The starting design is an antibody Fv modelled against the protein component of ribonuclease P from Clostridia. It straddles a lysine-rich helix of the target, with the heavy chain laying aromatic side chains along one flank and the light chain bringing acidic and aromatic ones to the other. All structures and outcomes here are predictions, with no measured affinities behind them.

Target sequence: MVMKKTKMLKKNYEFKKVLTKGKCFSGKYIMAFIQKNNSKRLNFLGLAISTKVCKAVGRNRLKRLIRESYLLEESKIPEGYSIVFLWNKREKPENAYFKNIYDDVKKIFSKAELYSEKG

Starting design: VH: QVQLVQSGAEVKKPGSSVKVSCKASGGSFTFSFSHWVRQAPGQGLEYLGYIFDVFDFRNYNEKFKGRVTITADKSTSTAYMELSSLRSEDTAVYYCARHEYGYMGTDSFYWGQGTMVTVSS VL: DVVMTQSPLSLPVTLGQPASISCRSSQSDKDWFGDNELYWFQQRPGQSPRRLIYKDPNRDSGVPDRFSGSGSGTDFTLKISRVEAEDVGVYYCMQDNDDNDTFGQGTKLEIK

Predicted complex (target, then binder):
């Protein structure tokens, strides 16, 4: 699946700005900081899994679950948002699987009112 | 509530290095930035750099790039600032500061008590 | 290379009167993620600094409502509506820019 309107965050200051300016929304396993950006045509996605959560292989697995869940919802949310997902430190990474991460992404986007833009 | 406790005052000779620690206790947060700031006697605040706790993101003030190293020990909640090739102009109080972001979007900023570093021959 | 310029550098004020401190950034660094945020810190004599205003104009917890921040772009102001004896100290602005986090020179507030 290929992202059509989303670029990945790459630079430290980009993560810092989204994390400091964004509003926080939580699911059970993940949380997100979501900011309306100045692009108006692009979304930005950051995946910030702390090295304290698990080793690199495990972090890459968690990032993949989140990224694939995001991709399923990409076309259903408006453009012009920057989003950084974080892992909930109180949950074990081995408890993550696609369905529960996908349910969290949908819950987060619902709480952020991203599905209601068509009104 | 977060408390930041810094290591004690140091007297150093020119050309040596100093490493100041900053231990955080308490608090409940999602992520934090550990900042380092110094203040020469009778002077204003001067920013040195930061480290971000989620990754090893580091940023240094260009004036100190090459001489300053900022690190953190995840297991002890302690940030460190090391300044090498010390000169008399580096005599200052060195502060750590911690910018914490909690669940529900809380934004908190704490300062350590300061560490006096004196560089003299 | 951002320079934060405060004025005045010395501010004698009569107790109970208002005070106003200006901060100007040499650049406004806009990108897709918005303007850089501005902060105000207070340093009382012999103490560590404390944050007064974050992401201007938000007042920090425990900061009296006589302190207020305003401004945007490159020009910002900290106001104290009625100066009290405990307000003596040095006030610093800082712009939160990942590449150019910089303090102003400081403004020393004194009771005359």
């Amino acid at each position: 699946m290929v992202m059509k309107k989303t670029k990945m965050l790459k630079k430290n200051y980009e993560f810092k700005k989204v994390l400091t300016k964004g509003k926080c929304f939580s699911g059970k396993y993940i949380m997100a900081f979501i900011q309306k950006n100045n692009s108006k045509r692009l979304n930005f996605l950051g995946l910030a899994i702390s090295t304290k959560v698990c080793k690199a292989v495990g972090r890459n697995r968690l990032k993949r679950l989140i990224r694939e869940s995001y991709l399923l919802e990409e076309s259903k949310i408006p453009e012009g948002y920057s989003i950084v997902f974080l892992w909930n430190k109180r949950e074990k990474p081995e408890n993550a699987y696609f369905k529960n991460i996908y349910d969290d992404v949908k819950k987060i986007f619902s709480k952020a009112e991203l599905y209601s833009e068509k009104g | 509530q977060v408390q930041l406790v810094q290591s004690g005052a140091e007297v150093k000779k020119p050309g040596s290095s100093v490493k100041v620690s900053c231990k955080a206790s308490g608090g409940s947060f999602t992520f934090s930035f550990s900042h380092w700031v110094r203040q020469a006697p009778g002077q204003g605040l001067e920013y040195l750099g930061y480290i971000f706790d989620v990754f090893d993101f580091r940023n240094y003030n260009e004036k100190f790039k090459g001489r300053v190293t900022i690190t953190a020990d995840k297991s002890t909640s302690t940030a460190y600032m090391e300044l090498s090739s010390l000169r008399s102009e580096d005599t200052a109080v060195y502060y750590c500061a911690r910018h914490e972001y909690g669940y529900m979007g809380t934004d908190s900023f704490y300062w350590g008590q300061g560490t006096m570093v004196t560089v003299s021959s | 290379d951002v320079v934060m310029t405060q004025s005045p550098l010395s501010l004698p004020v009569t107790l109970g009167q208002p005070a106003s401190i200006s901060c100007r950034s040499s650049q406004s660094d806009k990108d897709w993620f918005g303007d850089n945020e501005l902060y105000w810190f207070q340093q009382r004599p012999g103490q560590s600094p404390r944050r007064l205003i974050y992401k201007d104009p938000n007042r920090d917890s425990g900061v009296p409502d006589r302190f207020s921040g305003s401004g945007s772009g490159t020009d910002f102001t900290l106001k104290i509506s009625r100066v009290e004896a405990e307000d003596v100290g040095v006030y610093y602005c800082m712009q939160d820019n990942d590449d150019n986090d910089t303090f102003g020179q400081g403004t020393k507030l004194e009771i005359k």

Residues are numbered sequentially along each chain, not by an antibody scheme. Heavy Phe31, Phe33, Phe52, Phe55 and Phe57 cover a largely nonpolar patch, where target Phe15 and Leu19 on the helix meet strand residues Phe33, Ala48 and Leu86. Light Trp32 and Phe33, in CDR-L1, rest against target Phe44. Light Asp101, Asp31 and Glu37 form salt bridges with target Lys16, Lys17 and Lys21, respectively. Each variant is built on the running best, initially this design, and compared with it.

Light p.Asp31Glu/p.Trp32Asn/p.Asp98Ile ranks far lower and is dropped. In the starting design, light Asp31 pairs with target Lys17, light Trp32 lies against target Ser39 and Phe44, and light Asp98 touches target Tyr13. The variant cannot be placed reliably on the target, so its new contacts are unknown and no single replacement can be blamed.

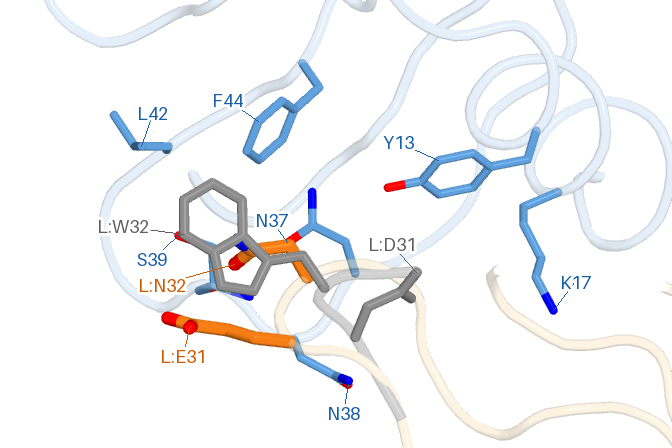
Light p.Asp31Glu/p.Trp32Asn near target Lys17, Asn38 and Phe44, with old side chains in gray, new ones in orange and target residues in blue. These views use one predicted model apiece and draw its polar contacts as dashes; the text counts only contacts that most of the models share.

Heavy p.Phe33Tyr/p.Phe52Tyr with light p.Asp101Ser is predicted to destabilize the complex greatly. The original phenylalanines cover target Lys16, Leu19 and Thr20, while light Asp101 offsets the charge of that lysine. No dependable binding geometry emerges. Adding hydroxyls to closely fitted rings may be costly, as may giving up the salt bridge.

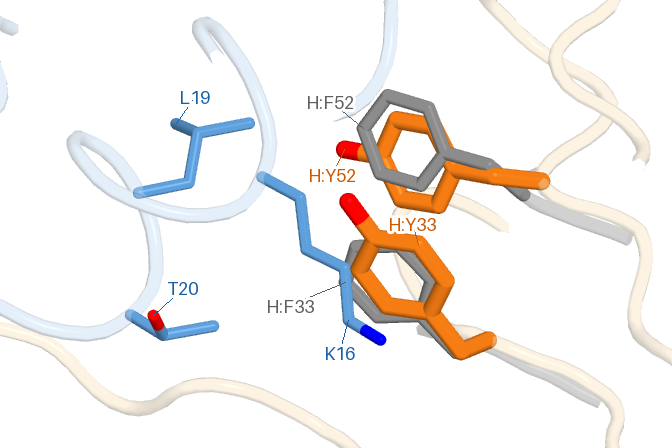
Heavy p.Phe33Tyr/p.Phe52Tyr, laid onto the earlier design's pose beside target Lys16, Leu19 and Thr20.

Combining heavy p.Phe55Ile with light p.Trp32Gly also ranks far lower. Heavy Phe55 starts against target Phe15 and Ala48, but where the isoleucine would sit is uncertain, as is the whole pose. Glycine removes the light-chain ring that meets target Phe44 and may also loosen CDR-L1, although the two replacements cannot be separated here.

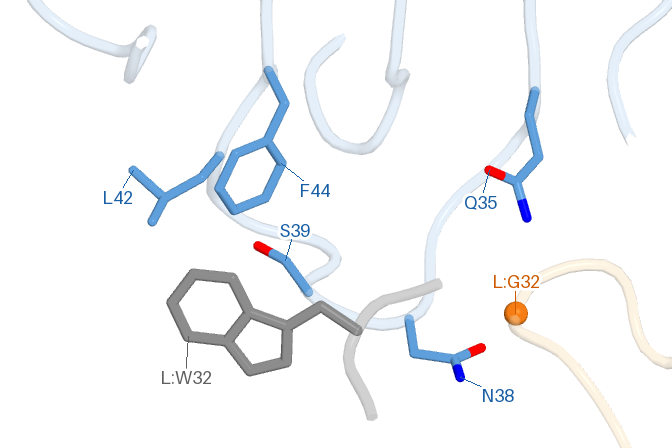
Light p.Trp32Gly, overlaid on the earlier pose with target Asn38, Ser39 and Phe44.

Heavy p.Thr30Ile/p.Tyr101Gln with light p.Asp101Leu ranks lower. Heavy Thr30 and Tyr101 originally touch target Met31 and Thr20, respectively, and the model is too uncertain to show what their replacements do. Leucine cannot keep the salt bridge to target Lys16, which is one plausible cost.

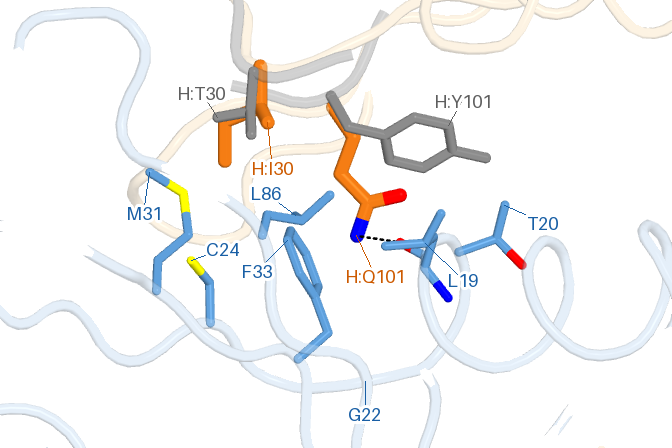
Heavy p.Thr30Ile/p.Tyr101Gln near target Leu19, Thr20, Met31 and Phe33.

Heavy p.Phe31Met with light p.Asp31Gln/p.Phe33Tyr leaves the rank about unchanged, so the starting design stays. The methionine keeps target Phe33 but loses target Leu19 and Leu86. Light Tyr33 settles against target Tyr13 and Lys17, giving up target Leu9, Glu14, Gln35 and Phe44. The glutamine forfeits the salt bridge to target Lys17, but light Asp96 takes it up, which may help offset the losses.

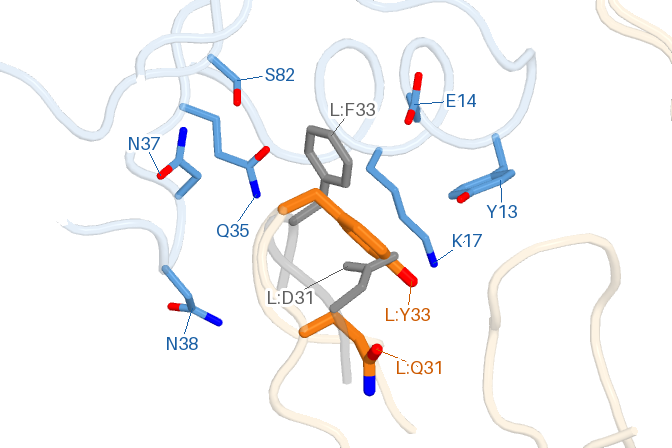
Light p.Asp31Gln/p.Phe33Tyr among target Tyr13, Lys17, Gln35 and Asn38.

Heavy p.Phe57Leu with light p.Asp35Pro/p.Asp99Glu is predicted to stabilize the complex and becomes the running best. In CDR-H2, the leucine retains target Asn12 and Phe15 and also reaches target Lys16, perhaps fitting the helix better than a flat ring does. Light Pro35 preserves the backbone hydrogen bond to target Lys21 and may stiffen its loop. Light residue 99 has no lasting target contact in either form, and heavy Lys74 leaves target Lys52. The gain belongs to the set as a whole.

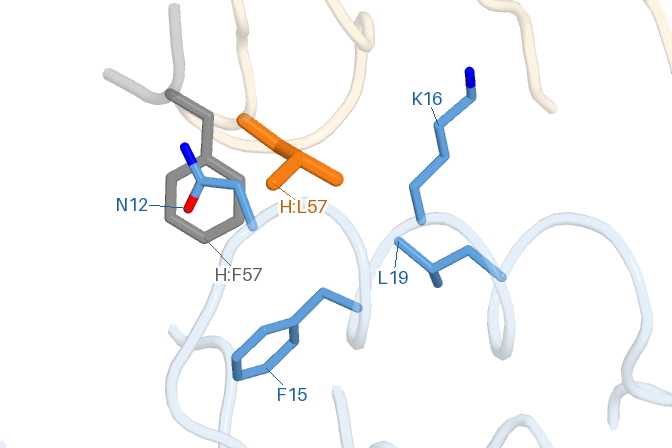
Heavy p.Phe57Leu beside target Asn12, Phe15, Lys16 and Leu19.

Light p.Phe33Glu/p.Glu99Trp ranks far below this running best. Light Phe33 nestles among target Leu9, Glu14, Lys17, Phe44 and Ser82, whereas light Glu99 has no regular partner on the target. The variant's placement is unresolved, but a carboxylate probably suits this partly nonpolar pocket poorly, especially beside target Glu14.

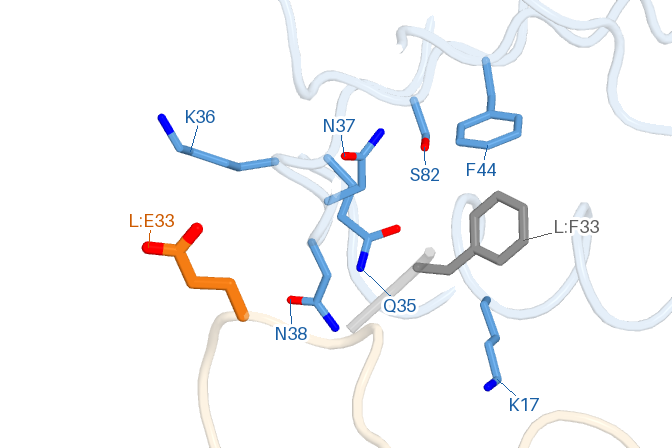
Light p.Phe33Glu, superimposed on the earlier pose near target Lys17, Gln35, Phe44 and Ser82.

Heavy p.Phe55Leu with light p.Trp32Phe ranks about level and is not kept. In the running best, heavy Phe55 meets target Leu19, Ala48, Ser50 and Leu86, and leucine retains all but the first. Heavy Leu57 also slips off target Lys16. Light Phe32 reproduces the tryptophan's backbone bond to target Asn38 and its contact with target Ser39 and Phe44, suggesting that a smaller ring suffices.

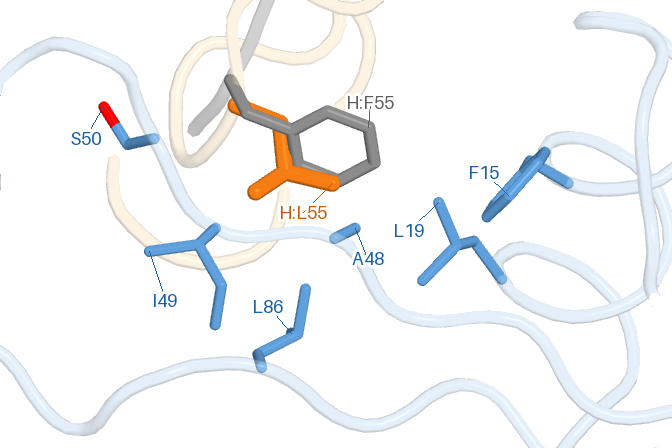
Heavy p.Phe55Leu with target Leu19, Ala48, Ser50 and Leu86.

With light p.Pro35Tyr/p.Asn36Arg, predicted stability hardly moves and the running best stands. The tyrosine keeps the hydrogen bond to target Lys21, which needs only its backbone. The arginine loses the asparagine's bond to target Lys17 and merely grazes the nearby lysines, as like charges might. Light Phe33 loses its bond to target Gln35, but new links from light Gly34 to target Asn38 and light Asp96 to target Lys21 may compensate.

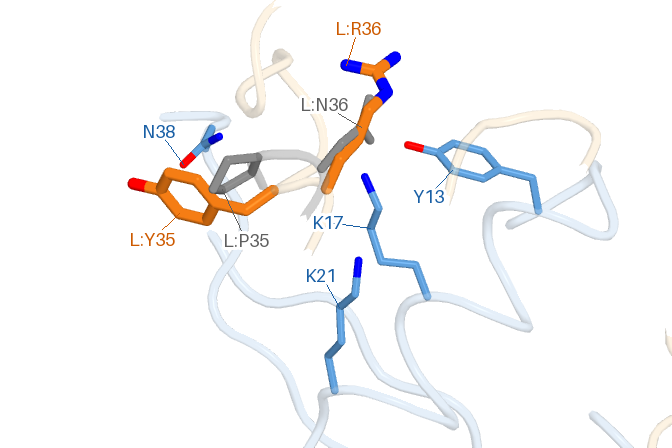
Light p.Pro35Tyr/p.Asn36Arg near target Tyr13, Lys17, Lys21 and Asn38.

Light p.Asp31Val/p.Trp32Gln likewise ranks about the same and is set aside. The salt bridge to target Lys17 disappears, but the valine's backbone bonds to those of target Asn38 and Ser39. The glutamine still touches target Phe44, while light Phe33 shifts from target Leu9 and Phe44 toward target Tyr13. This loop seems able to trade some side-chain contacts for backbone ones.

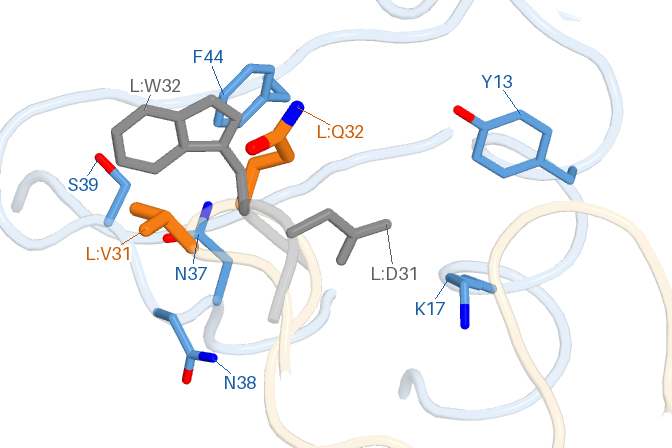
Light p.Asp31Val/p.Trp32Gln beside target Lys17, Asn38, Ser39 and Phe44.

Heavy p.Val54Ile/p.Tyr101His has little effect on predicted stability and is not carried forward. Heavy Val54 only brushes target Ser50, whereas the isoleucine bonds to it through its backbone. The histidine keeps the tyrosine's hydrogen bond to the backbone of target Leu19, adds one to target Thr20, and shifts its packing to target Thr20 and Phe33. The contacts do not explain why these additions bring no gain.

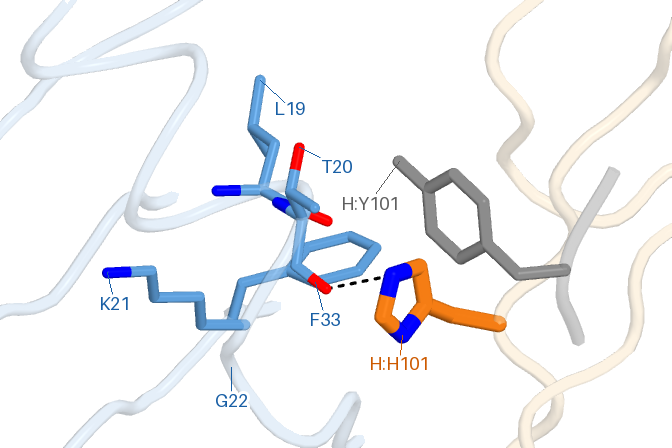
Heavy p.Tyr101His near target Leu19, Thr20 and Phe33.

Heavy p.Val54Tyr with light p.Gly34Ser ranks far higher and becomes the running best. Where the valine hardly reached the target, the tyrosine spans target Met31, Leu86 and Lys89 and forms hydrogen bonds with that lysine. Light Gly34 made only glancing contact, but the serine bonds to target Lys21 and Gln35 and, through its backbone, to target Lys17. Nearby, light Asp29 gains a bond to target Asn38, light Phe33 switches its backbone bond from target Gln35 to Ser82, and light Lys55 releases target Thr20. Both replacements appear to fill underused space, though their separate shares are unknown.

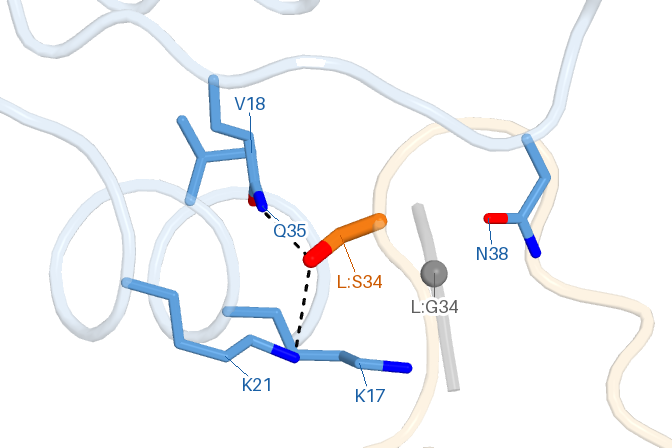
Light p.Gly34Ser among target Lys17, Val18, Lys21, Gln35 and Asn38.

Heavy p.Phe33His with light p.Asp98Leu is predicted to destabilize the complex severely. Heavy Phe33 lies across target Lys16, Leu19 and Thr20, while light Asp98 only skims target Tyr13. A smaller, more polar ring may cover the helix poorly, but without a trustworthy pose the leucine cannot be excluded as a cause.

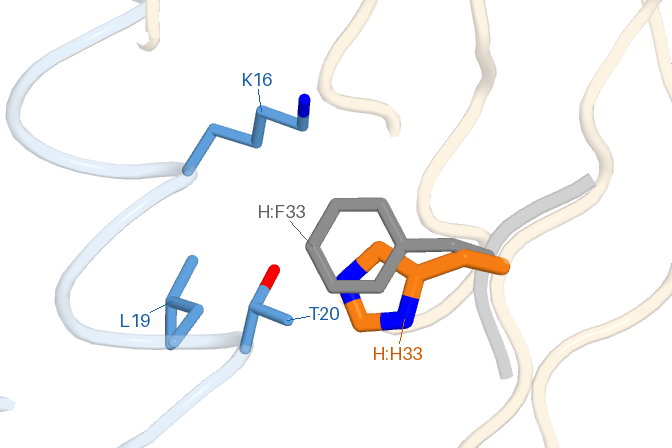
Heavy p.Phe33His, placed on the earlier pose with target Lys16, Leu19 and Thr20.

Heavy p.Asp53Glu/p.Tyr101Asn with light p.Asp98Tyr ranks alongside the running best, which is retained. Either acid at heavy position 53 scarcely reaches target Lys89. The asparagine keeps the bond to the backbone of target Leu19 but covers only target Thr20, and heavy Phe31 and Tyr54 lose touch with target Cys24 and Met31. Light Tyr98 now rests on target Tyr13, possibly balancing these losses.

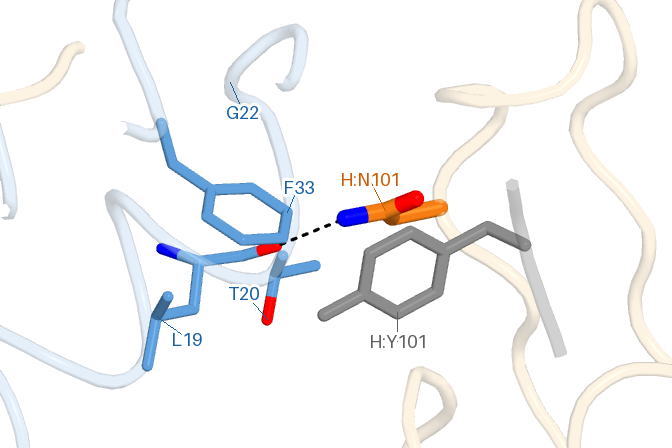
Heavy p.Tyr101Asn beside target Leu19, Thr20, Gly22 and Phe33.

Heavy p.Phe55Ile with light p.Asn36Asp ranks higher and is carried forward as the running best. The aspartate turns a hydrogen bond with target Lys17 into a salt bridge, with almost no change in size. The isoleucine holds target Ala48 and Leu86 but gives up target Leu19 and Ser50, and some other heavy-chain packing is lost too. The new charge pair is a plausible, though not isolated, source of the gain. The result also points to light p.Trp32Gly as the likelier problem when this isoleucine appeared earlier.

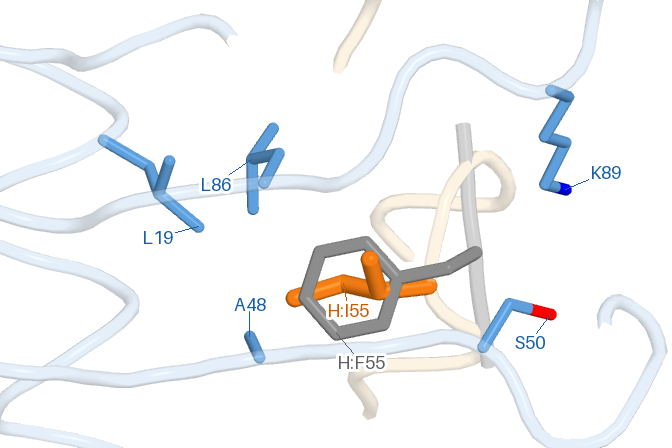
Heavy p.Phe55Ile near target Leu19, Ala48, Ser50 and Leu86.

For heavy p.Phe33Tyr/p.Tyr50Asn, the prediction is a greatly destabilized complex. Heavy Tyr33 keeps target Lys16 and Thr20 but loses target Leu19. The short asparagine scarcely reaches target Lys16, which heavy Tyr50 had covered, and heavy Leu57 leaves that lysine as well. Uncovering this stretch of helix probably outweighs a new contact between heavy Asn59 and target Asn12.

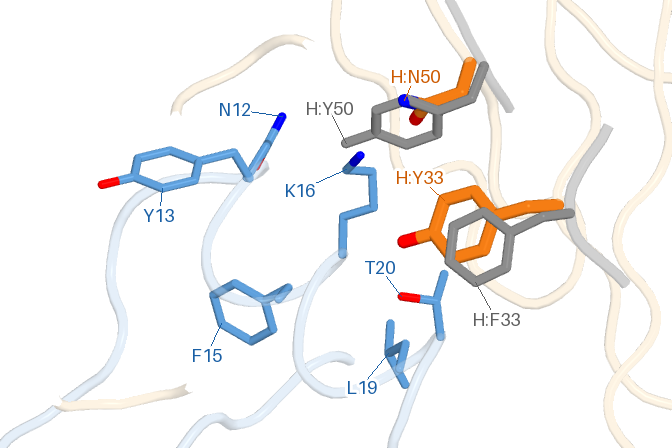
Heavy p.Phe33Tyr/p.Tyr50Asn with target Asn12, Lys16, Leu19 and Thr20.

Light p.Asp36Glu/p.Asp96Gly/p.Asp101Thr ranks far lower. These aspartates pair with target Lys17, Lys21 and Lys16, respectively, and each bridge vanishes. Glycine and threonine only graze target Lys16, and the glutamate finds no consistent partner despite keeping its charge. Packing against target Tyr13 and Asn38 also recedes. Lost charge pairing is the likely cause, and the glutamate suggests that side-chain length matters too.

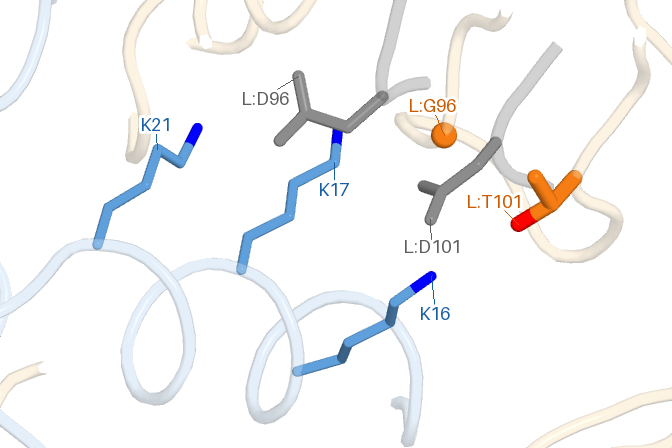
Light p.Asp96Gly/p.Asp101Thr near target Lys16, Lys17 and Lys21.

The best design overall carries heavy p.Val54Tyr/p.Phe55Ile/p.Phe57Leu and light p.Gly34Ser/p.Asp35Pro/p.Asn36Asp/p.Asp99Glu. It ranks far higher than the start, and its interface is predicted with confidence.

Final design: VH: QVQLVQSGAEVKKPGSSVKVSCKASGGSFTFSFSHWVRQAPGQGLEYLGYIFDYIDLRNYNEKFKGRVTITADKSTSTAYMELSSLRSEDTAVYYCARHEYGYMGTDSFYWGQGTMVTVSS VL: DVVMTQSPLSLPVTLGQPASISCRSSQSDKDWFSPDELYWFQQRPGQSPRRLIYKDPNRDSGVPDRFSGSGSGTDFTLKISRVEAEDVGVYYCMQDNDENDTFGQGTKLEIK

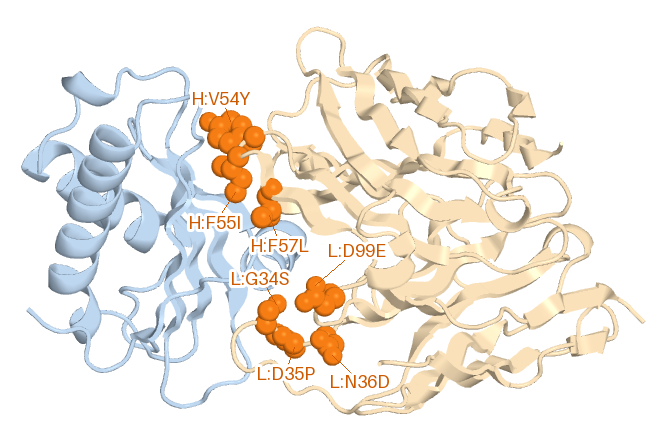
The whole final complex, with the target in pale blue, the binder in pale orange and side chains that differ from the start as orange spheres.

Against this target, the predictions favor a binder that pairs short acidic side chains with the helix lysines while covering the nonpolar surface beside them. Light Asp101, Asp36 and Asp96 meet target Lys16, Lys17 and Lys21, whereas the charge of light Asp31 appears dispensable. Heavy Phe33, Tyr50 and Phe52 supply aromatic cover for the helix. Aliphatic side chains serve at heavy 55 and 57, and tyrosine at heavy 54 extends the interface to target Leu86 and Lys89. In CDR-L1, the favored arrangement has an aromatic ring at light 33, a small hydrogen-bonding residue at light 34 and backbone pairing with target Asn38 and Ser39.

The warnings are less certain, because every variant combines replacements. The predictions disfavor tyrosine or histidine at heavy 33, glutamate at light 33, and isoleucine or leucine at light 98. Glycine and asparagine look risky at light 32, although phenylalanine and glutamine are tolerated there. They also consistently disfavor variants that remove light Asp101, the acidic partner of target Lys16.